# Peptidoglycan Binding-Like Domain-Containing Protein: A Nanobody Interface, Change by Change

Our target was a bacterial peptidoglycan binding-like domain-containing protein.

Target sequence: MSAYEHNSDKFGYLNLEDFEHVQKALSELGFDPGKIDGKDGPNTQKAVREFQASASIKIDGIVGPQTRQSLVEELDRRSQDEAAS

Starting nanobody, with residues numbered straight along the chain: QVQLVESGGGSVQAGGSLRLSCAASGNTSSISSYGWFRQAPGKEREGVAALLPADGFTYYADSVKGRFTVSLDNAKNTVYLQMNSLKPEDTALYYCAADTPDYDPGSSGGSGWEYWGQGTQVTVSA

Structure prediction before any mutation:
């Protein structure tokens, strides 16, 4: 089981070891990565930095373990709004 | 070591403007990012804006987009937050923060911001 998996009714299944899924997660959280194509282009790097700033973690544009964990945590948090009803 | 000193806070009526300044001193060449944060009474501290000196990247929280502008005078090592169209909900203690490259990757996802100023109060009256 990957530590970077998320599954919910709101966002579906995402495995953030897969970079295309990282891009999908950024997009779902409101950070436009550009094309969701699994490639780390300029728009994706900008979206990563925007997310890192919003999560108060280092803003280095690098999708490492800390960024992946923070993405999963935010996806989990936002999906709980759906479950609270 | 880096020291940050905020200034420019005060009281204004809704719709007004304020400009915050954050003067950085010490080992300022090591700074990789500047950030503005705020904490309202009874709330957790939240990120407001950020700027990366290396390429001028900027970030704004959704609640302030289009109203706040972050900028850097690199020669003076001073970062500014121009706050326009202020609302009562912008009332908070505003902090300047700075961060340096992380050479110890063992950090576990807490705040990545190493240096903080003392804060400057902004109060917006209805």
């Amino acid at each position: 089981m990957s530590a970077y998996e998320h599954n919910s009714d709101k966002f579906g299944y995402l495995n953030l070891e897969d970079f295309e899924h990282v891009q999908k997660a950024l997009s779902e959280l409101g950070f436009d990565p550009g094309k969701i194509d699994g490639k780390d282009g300029p728009n994706t790097q900008k979206a990563v930095r925007e997310f890192q700033a919003s999560a108060s973690i280092k803003i280095d544009g690098i999708v490492g373990p800390q960024t992946r964990q923070s993405l999963v945590e935010e996806l989990d948090r936002r999906s709980q709004d759906e479950a609270a009803s | 070591q880096v020291q940050l000193v905020e200034s420019g806070g005060g009281s204004v009526q809704a719709g007004g403007s304020l400009r915050l300044s954050c003067a950085a001193s010490g080992n300022t060449s090591s700074i990789s990012s500047y950030g503005w944060f705020r904490q309202a009474p009874g709330k957790e501290r939240e990120g407001v804006a950020a700027l990366l000196p290396a390429d001028g990247f900027t970030y704004y929280a959704d609640s302030v987009k289009g109203r706040f502008t972050v900028s850097l005078d690199n020669a003076k090592n001073t970062v500014y937050l121009q706050m326009n169209s202020l609302k009562p909900e912008d009332t908070a203690l505003y902090y300047c923060a700075a961060d340096t490259p992380d050479y110890d990757p063992g950090s576990s996802g807490g705040s990545g911001w190493e240096y903080w100023g003392q804060g400057t109060q902004v109060t917006v009256s209805a």

Everything that follows is computed, not measured: structures come from a prediction model, and "better" or "worse" reflects how that model rated each variant's interface.

## The first and second binding loops

Trial 1 made one change to the starting nanobody, Leu52Phe, in the binder's second binding loop, CDR2. Computed Leu52Phe against the current lead: negative for predicted binding. Phenylalanine is bulkier than leucine, and aromatic. But neither version settled into a pose the model trusted, so there were no reliable contacts to explain the drop. The starting design stayed in the lead.

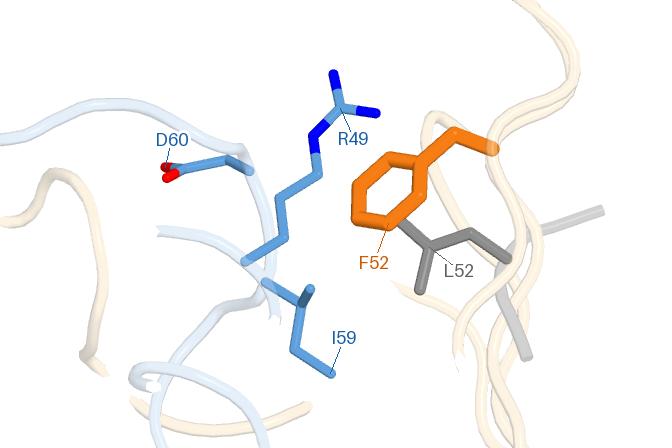
Close-up of Leu52Phe, with the old side chain gray, the new one orange and the target's Arg49, Ile59 and Asp60 blue. The close-ups each come from a single predicted structure, whose polar contacts are dashed; the text follows the consensus of the predictions, so the two can differ.

Trial 2 spread three changes across the binder's loops: Ser33Gly in CDR1, Leu52Gly in CDR2 and Ser107Arg in CDR3. In comparison to the current lead, the binder with all three showed a predicted loss of affinity for the target. Two side chains were stripped away and one positive charge was added. With no dependable pose before or after, we can't say which change mattered, or why. The lead was unchanged.

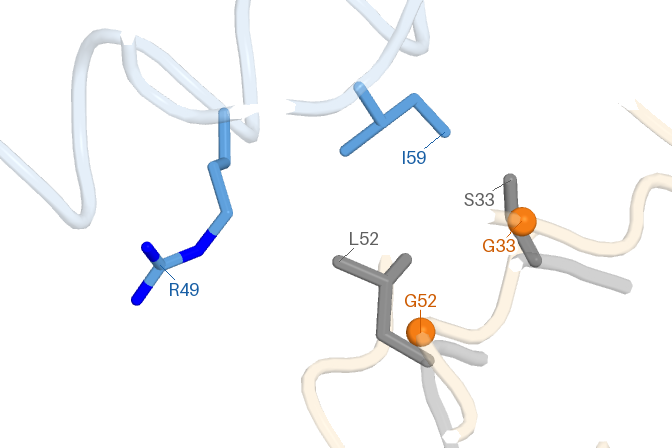
Close-up of Leu52Gly and Ser33Gly, with the target's Arg49 and Ile59.

Trial 3 returned to CDR1 with a single change, Ser33Lys. Relative to the current lead, it made the nanobody a poorer predicted binder of the target. A small, neutral side chain had become a long, positively charged one. The placement was still uncertain in both versions, so the contacts offer no explanation. The starting design remained the lead.

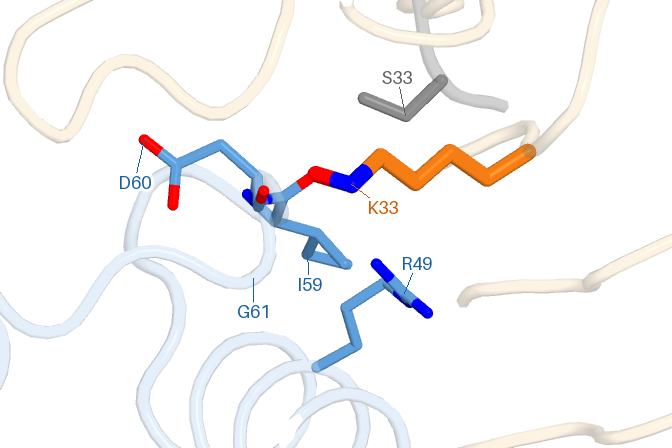
Close-up of Ser33Lys, with the target's Arg49, Ile59, Asp60 and Gly61.

## The middle of the third loop

Trial 4 changed two neighbors in the binder's CDR3, Ser108Asp and Gly109Ser. The model suggested that the pair left affinity for the target higher than before. It also gave us the first pose worth reading. In it, the binder's Asp108 rested against the target's Gln66, while Ser109 had no lasting contact. A polar glutamine is a reasonable neighbor for an acidic side chain, which may have helped, but the trial can't divide the credit between the two. Both changes were carried forward as the current lead.

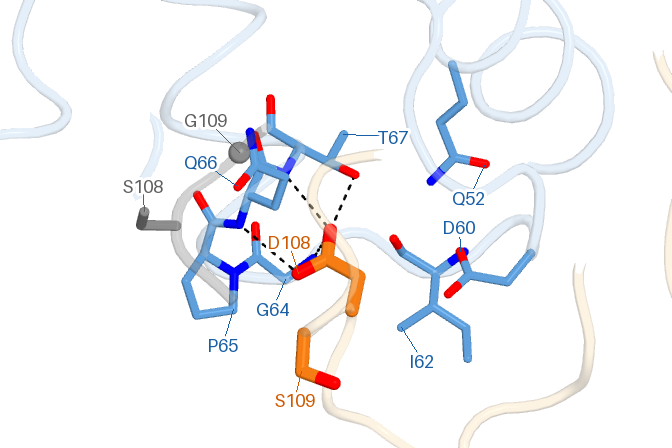
Close-up of Ser108Asp and Gly109Ser, the old binder laid onto the new pose, with the target's Gln52, Asp60, Ile62, Gly64, Pro65, Gln66 and Thr67.

## The second loop facing the third

Trial 5 combined Leu52Glu and Phe57Trp in CDR2 with Thr100Ser in CDR3. Computed together against the current lead, they were strongly negative for predicted binding. In the lead, the binder's Leu52 lay against the target's Arg49 and Ile59, Phe57 lay against Arg49 and Glu50, and the backbone of Thr100 hydrogen-bonded to Lys58. The variant lost its trusted pose, and those contacts with it. One possible factor is that Glu52 put a charge beside greasy Ile59, but the three changes weren't separated. The lead stood.

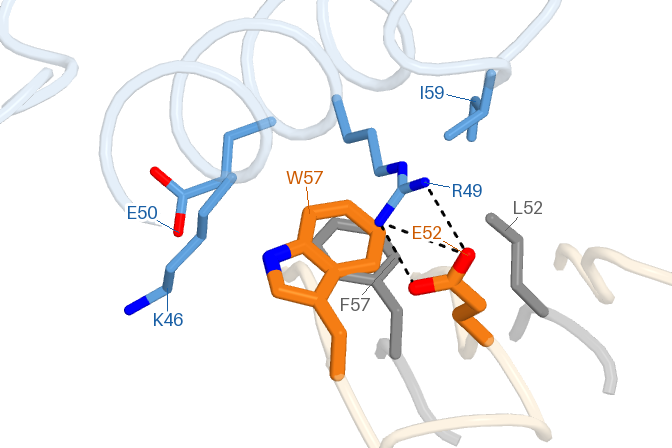
Close-up of Phe57Trp and Leu52Glu, with the target's Lys46, Arg49, Glu50 and Ile59.

Trial 6 combined Leu52Phe and Asp55Glu in CDR2 with Ser111Arg in CDR3. In comparison to the current lead, this binder showed a large predicted loss of affinity for the target. Before the changes, Leu52 again met Arg49 and Ile59, Asp55 formed a salt bridge with Arg49, and Ser111 lightly touched Ser56, Ile57 and Gln66. Afterwards no reliable placement was left. Glutamate keeps aspartate's charge but is longer, so the fit at Arg49 may have suffered; the other two changes could be just as responsible. The lead was kept.

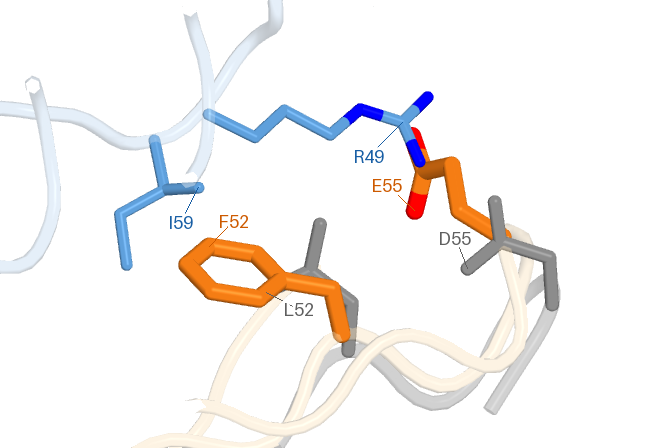
Close-up of Leu52Phe and Asp55Glu, the variant laid onto the earlier design's pose, with the target's Arg49 and Ile59.

Trial 7 tested Asp102Ser in CDR3 by itself. Relative to the current lead, it made the nanobody an equivalent predicted binder of the target. Asp102 had held no lasting contact, whereas Ser102 settled against the target's Lys58. That new neighbor evidently added little in the model's view, perhaps because serine is small and uncharged. The lead kept its aspartate.

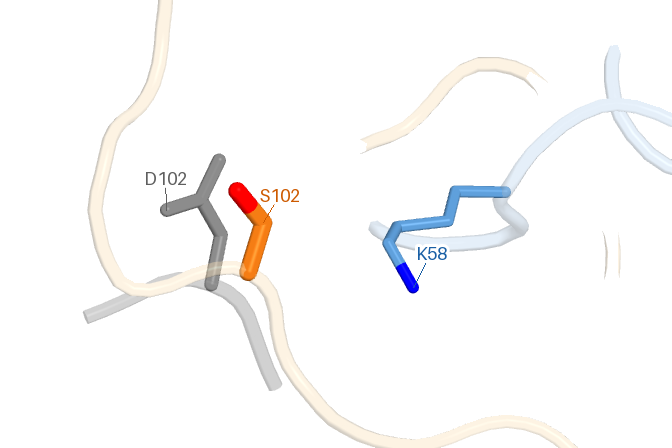
Close-up of Asp102Ser, with the target's Lys58.

## The far end of the third loop

Trial 8 changed Gly112Pro, late in CDR3. The model suggested that this left affinity for the target higher than before. Gly112 had only grazed the target's Ser56; Pro112 made similarly light contact with Ser56, Ile57 and Gln66. More happened at a distance. The binder's Glu44 now lay against Arg77, Gly47 paired backbone to backbone with Ser54, and Phe57 reached Ile59, while Asp99 lost its contact with Lys58. Proline is stiffer than glycine, so it may have steadied the loop, though that is an inference. Pro112 joined the current lead.

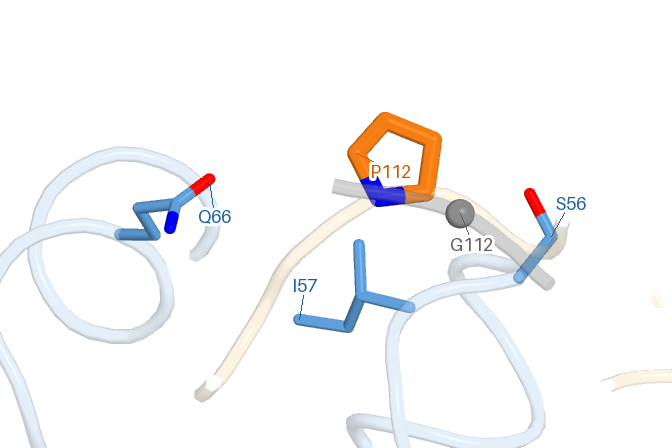
Close-up of Gly112Pro, with the target's Ser56, Ile57 and Gln66.

Trial 9 took the next residue along, Trp113Phe. Computed against the current lead, it was positive for predicted binding. Trp113 had paired with the target's Ser56 through the backbone, packed against Ser56, Ile57 and Ile59, and used its side chain to hydrogen-bond to the backbone of Ile57. Phe113 kept the pairing and the packing but gave up that last bond. The listed contacts therefore don't explain the gain; perhaps a smaller aromatic ring simply fits better. Phe113 was carried forward.

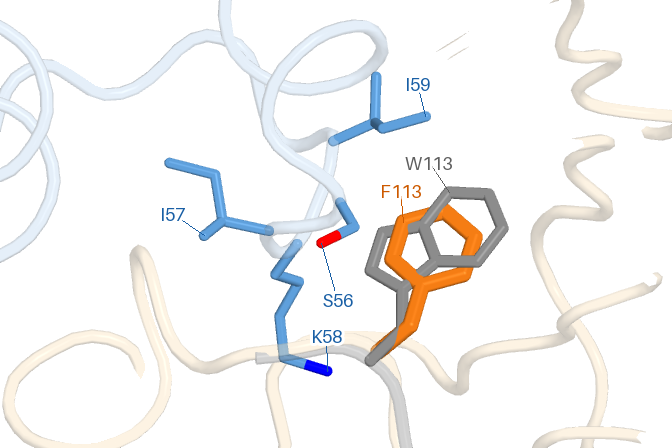
Close-up of Trp113Phe, with the target's Ser56, Ile57, Lys58 and Ile59.

## Around the target's Lys58 and Arg49

Trial 10 paired two CDR3 changes, Thr100Arg and Gly110Gln. In comparison to the current lead, the binder showed a large predicted loss of affinity for the target. Thr100 had made a backbone hydrogen bond to Lys58, and Gly110 had lightly touched Ile57, Lys58, Asp60, Gln66 and Thr67. The variant had no dependable pose. Arginine near the positively charged Lys58 invites repulsion, and that may be part of the story, but glutamine also replaced a residue with no side chain at a crowded spot. The lead was unchanged.

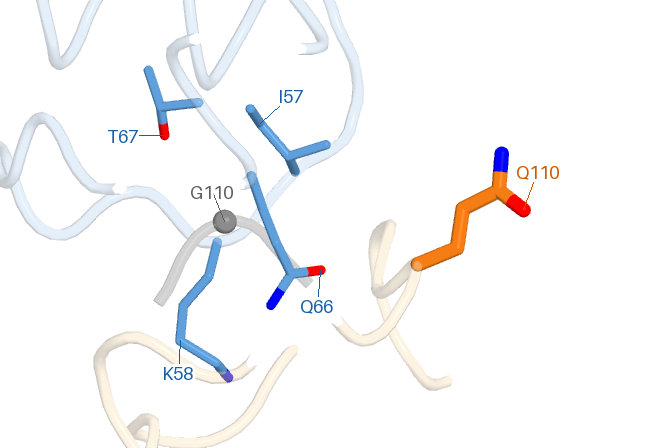
Close-up of Gly110Gln, the variant laid onto the earlier design's pose, with the target's Ile57, Lys58, Gln66 and Thr67.

Trial 11 tried Asp102Ser again, now on the improved background. Relative to the current lead, it once more made an equivalent predicted binder of the target. Here Asp102 packed against Lys58 and Asp60, which set its negative charge near another one. Ser102 touched the same two residues only lightly. Losing some packing may have been balanced by relieving that repulsion. Asp102 stayed in the lead.

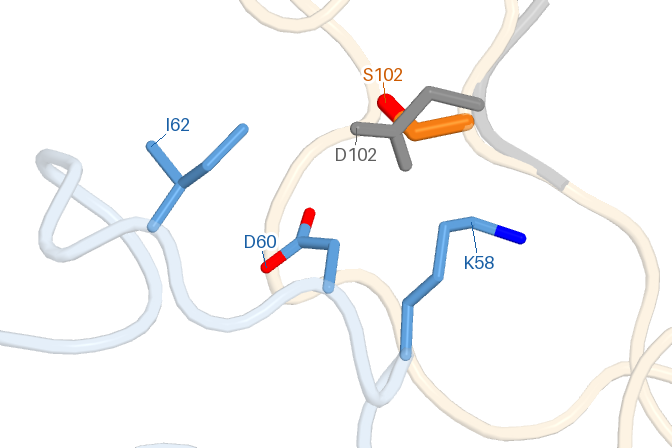
Close-up of Asp102Ser, with the target's Lys58, Asp60 and Ile62.

Trial 12 joined Ser33Ile in CDR1 to Asp55Glu in CDR2. The model suggested that the pair left affinity for the target far lower than before. Ser33 had only brushed Ile59, while Asp55 had held its salt bridge with Arg49. Neither contact could be trusted afterwards. The longer acid may again have fitted poorly opposite Arg49, but the isoleucine came along with it, so the blame is shared. The lead held.

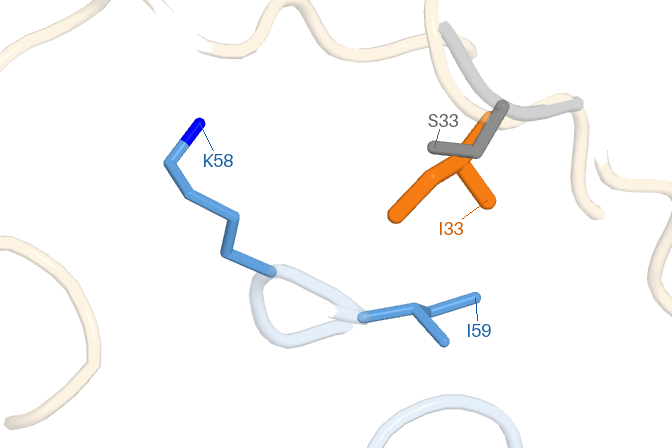
Close-up of Ser33Ile, the variant laid onto the earlier design's pose, with the target's Lys58 and Ile59.

## The edges of the loops

Trial 13 made three changes: Ala54Asp in CDR2, and Gly106Arg and Glu114Gln in CDR3. Computed together against the current lead, they were negative for predicted binding. None of the three positions had a lasting contact with the target, before or after. The differences lay elsewhere: the binder's Asp102 moved off Asp60, and Ser107 lost a backbone hydrogen bond to Gln66. The contacts don't show how the changes caused this. The lead was kept.

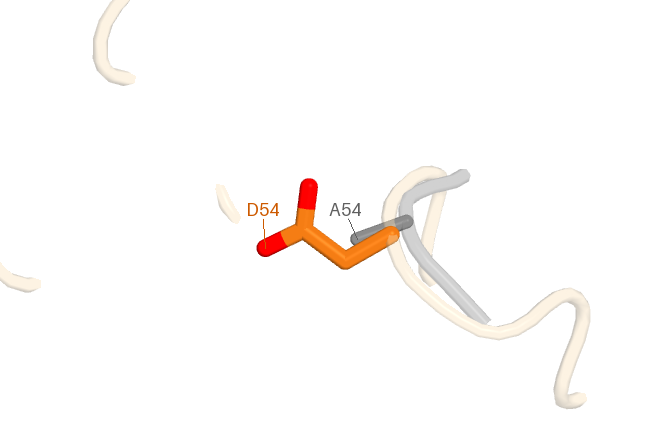
Close-up of Ala54Asp, with no target residue close enough to be drawn.

Trial 14 isolated Ser111Arg in CDR3. In comparison to the current lead, the binder showed a predicted loss of affinity for the target. Arg111 kept the backbone pairing with Lys58 that Ser111 had made, and added a backbone hydrogen bond to Gln66. But it also packed its positive charge against positive Lys58, and that repulsion is a likely reason for the drop. Elsewhere, Asp108 gained contact with Pro65 and Gln66, while Asp102 left Asp60 and Ser107 lost its bond to Gln66. Ser111 stayed.

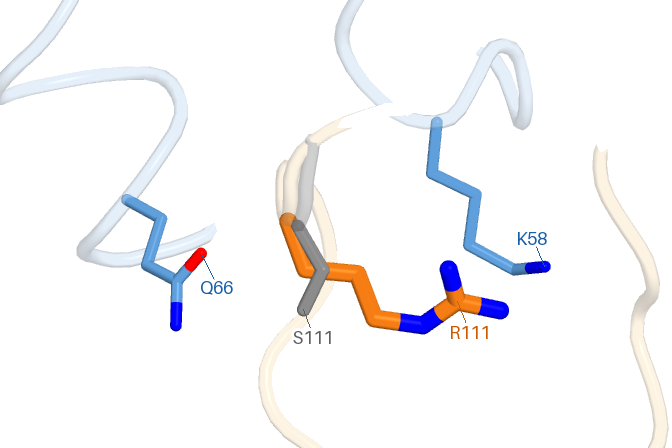
Close-up of Ser111Arg, with the target's Lys58 and Gln66.

## Around the target's Asp60 and Gln66

Trial 15 combined Leu52Thr in CDR2 with Asp102Ser and Gly106Arg in CDR3. Relative to the current lead, the three made the nanobody a better predicted binder of the target. Thr52 still packed against Ile59 and added a hydrogen bond to Arg49. Ser102 replaced a like-charge encounter with a hydrogen bond to Asp60. Arg106 found no lasting contact, and Ser111 gained a hydrogen bond to Gln66. Small hydroxyl side chains seem to suit these polar neighbors, though the trial doesn't isolate any one change. All three were carried forward.

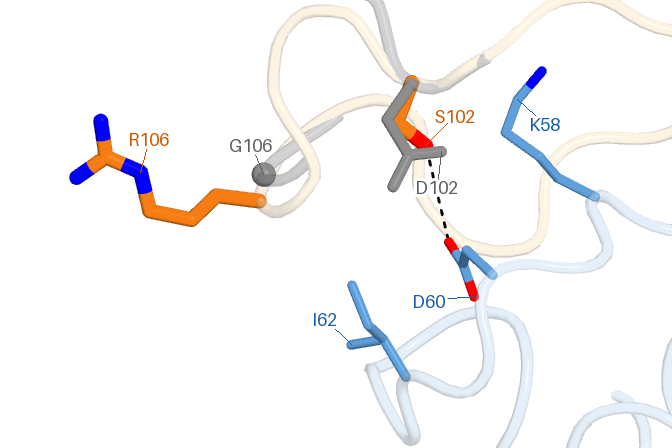
Close-up of Asp102Ser and Gly106Arg, with the target's Lys58, Asp60 and Ile62.

Trial 16 changed Asp55Ser in CDR2 and Asp108Leu in CDR3. The model suggested that these left affinity for the target far lower than before. Asp55 had been in its salt bridge with Arg49, and Asp108 had packed against Lys58. Both changes removed a negative charge that had faced a positive one, a plausible reason for losing the pose, though the two effects can't be separated. The lead stood.

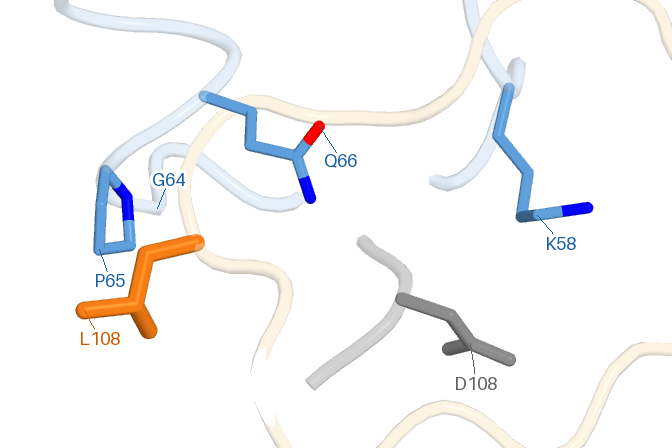
Close-up of Asp108Leu, the variant laid onto the earlier design's pose, with the target's Lys58, Gly64, Pro65 and Gln66.

Trial 17 changed Ser109Gly in CDR3. Computed against the current lead, it was negative for predicted binding. Ser109 had hydrogen-bonded to Asp60 and, through its backbone, to Gln66. Gly109 only grazed both, although Ser111 picked up a backbone bond to Gln66. Glycine has no hydroxyl to offer Asp60, which probably accounts for some of the loss. Ser109 was retained.

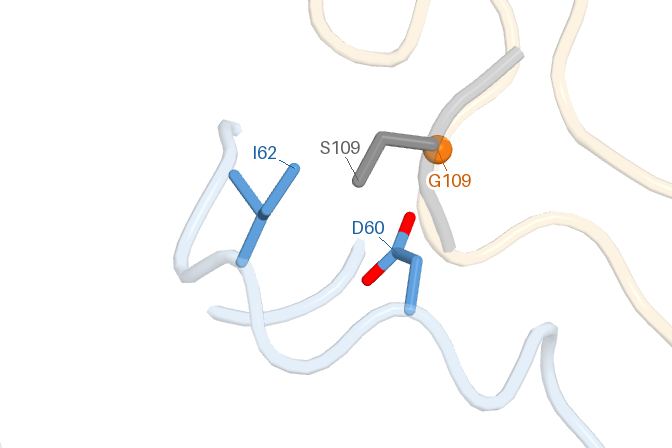
Close-up of Ser109Gly, with the target's Asp60 and Ile62.

The best design overall was therefore the lead from trial 15, predicted to be a far better binder than the starting nanobody.

Final nanobody: QVQLVESGGGSVQAGGSLRLSCAASGNTSSISSYGWFRQAPGKEREGVAALTPADGFTYYADSVKGRFTVSLDNAKNTVYLQMNSLKPEDTALYYCAADTPSYDPRSDSGSPFEYWGQGTQVTVSA

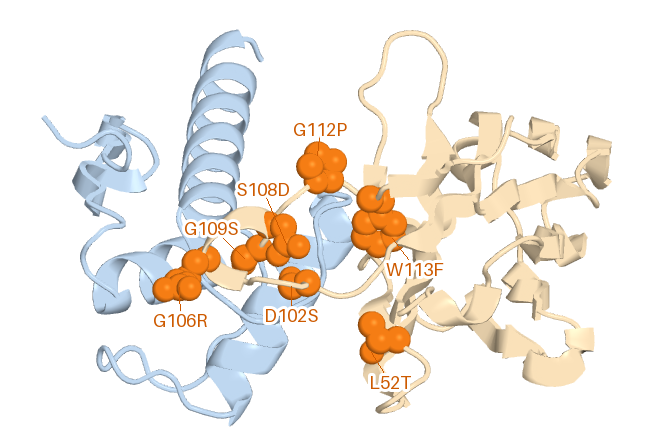
The whole final complex, with the target pale blue, the binder pale orange and the side chains that differ from the start shown as orange spheres.

## What this target wants from a binder

The predictions favor negative charge facing the target's Arg49 and Lys58. In the final model, the binder's Asp55 bridges to Arg49 and Asp99 to Lys58, with Asp108 packed nearby. Every variant that altered Asp55, even to glutamate, lost its pose, though always alongside other changes. Asp99 was never tested. Added positive charge near Lys58 looks unwise: Ser111Arg was unfavorable by itself.

Around Ile57 and Ile59, they favor an aromatic residue of the right size. Phe113 was preferred to tryptophan in a direct test. Phe57 also packs here, but its one replacement came in company. Position 52 seems to want something modest that can touch Ile59; threonine, which also reaches Arg49, arrived in a winning group, while the phenylalanine, glycine and glutamate variants all fared worse, only phenylalanine having been tried alone.

Near Asp60 and Gln66, small hydroxyl side chains look suitable. Ser109 has the clearest support, since removing it alone hurt. Ser102 is tolerated rather than proven, because its two solo tests were flat. Pro112 earned its place alone, despite light contacts. Finally, Thr100 and Gly110 are best left as they are until someone tests them singly, and Arg106 should not be credited with a contact it never made.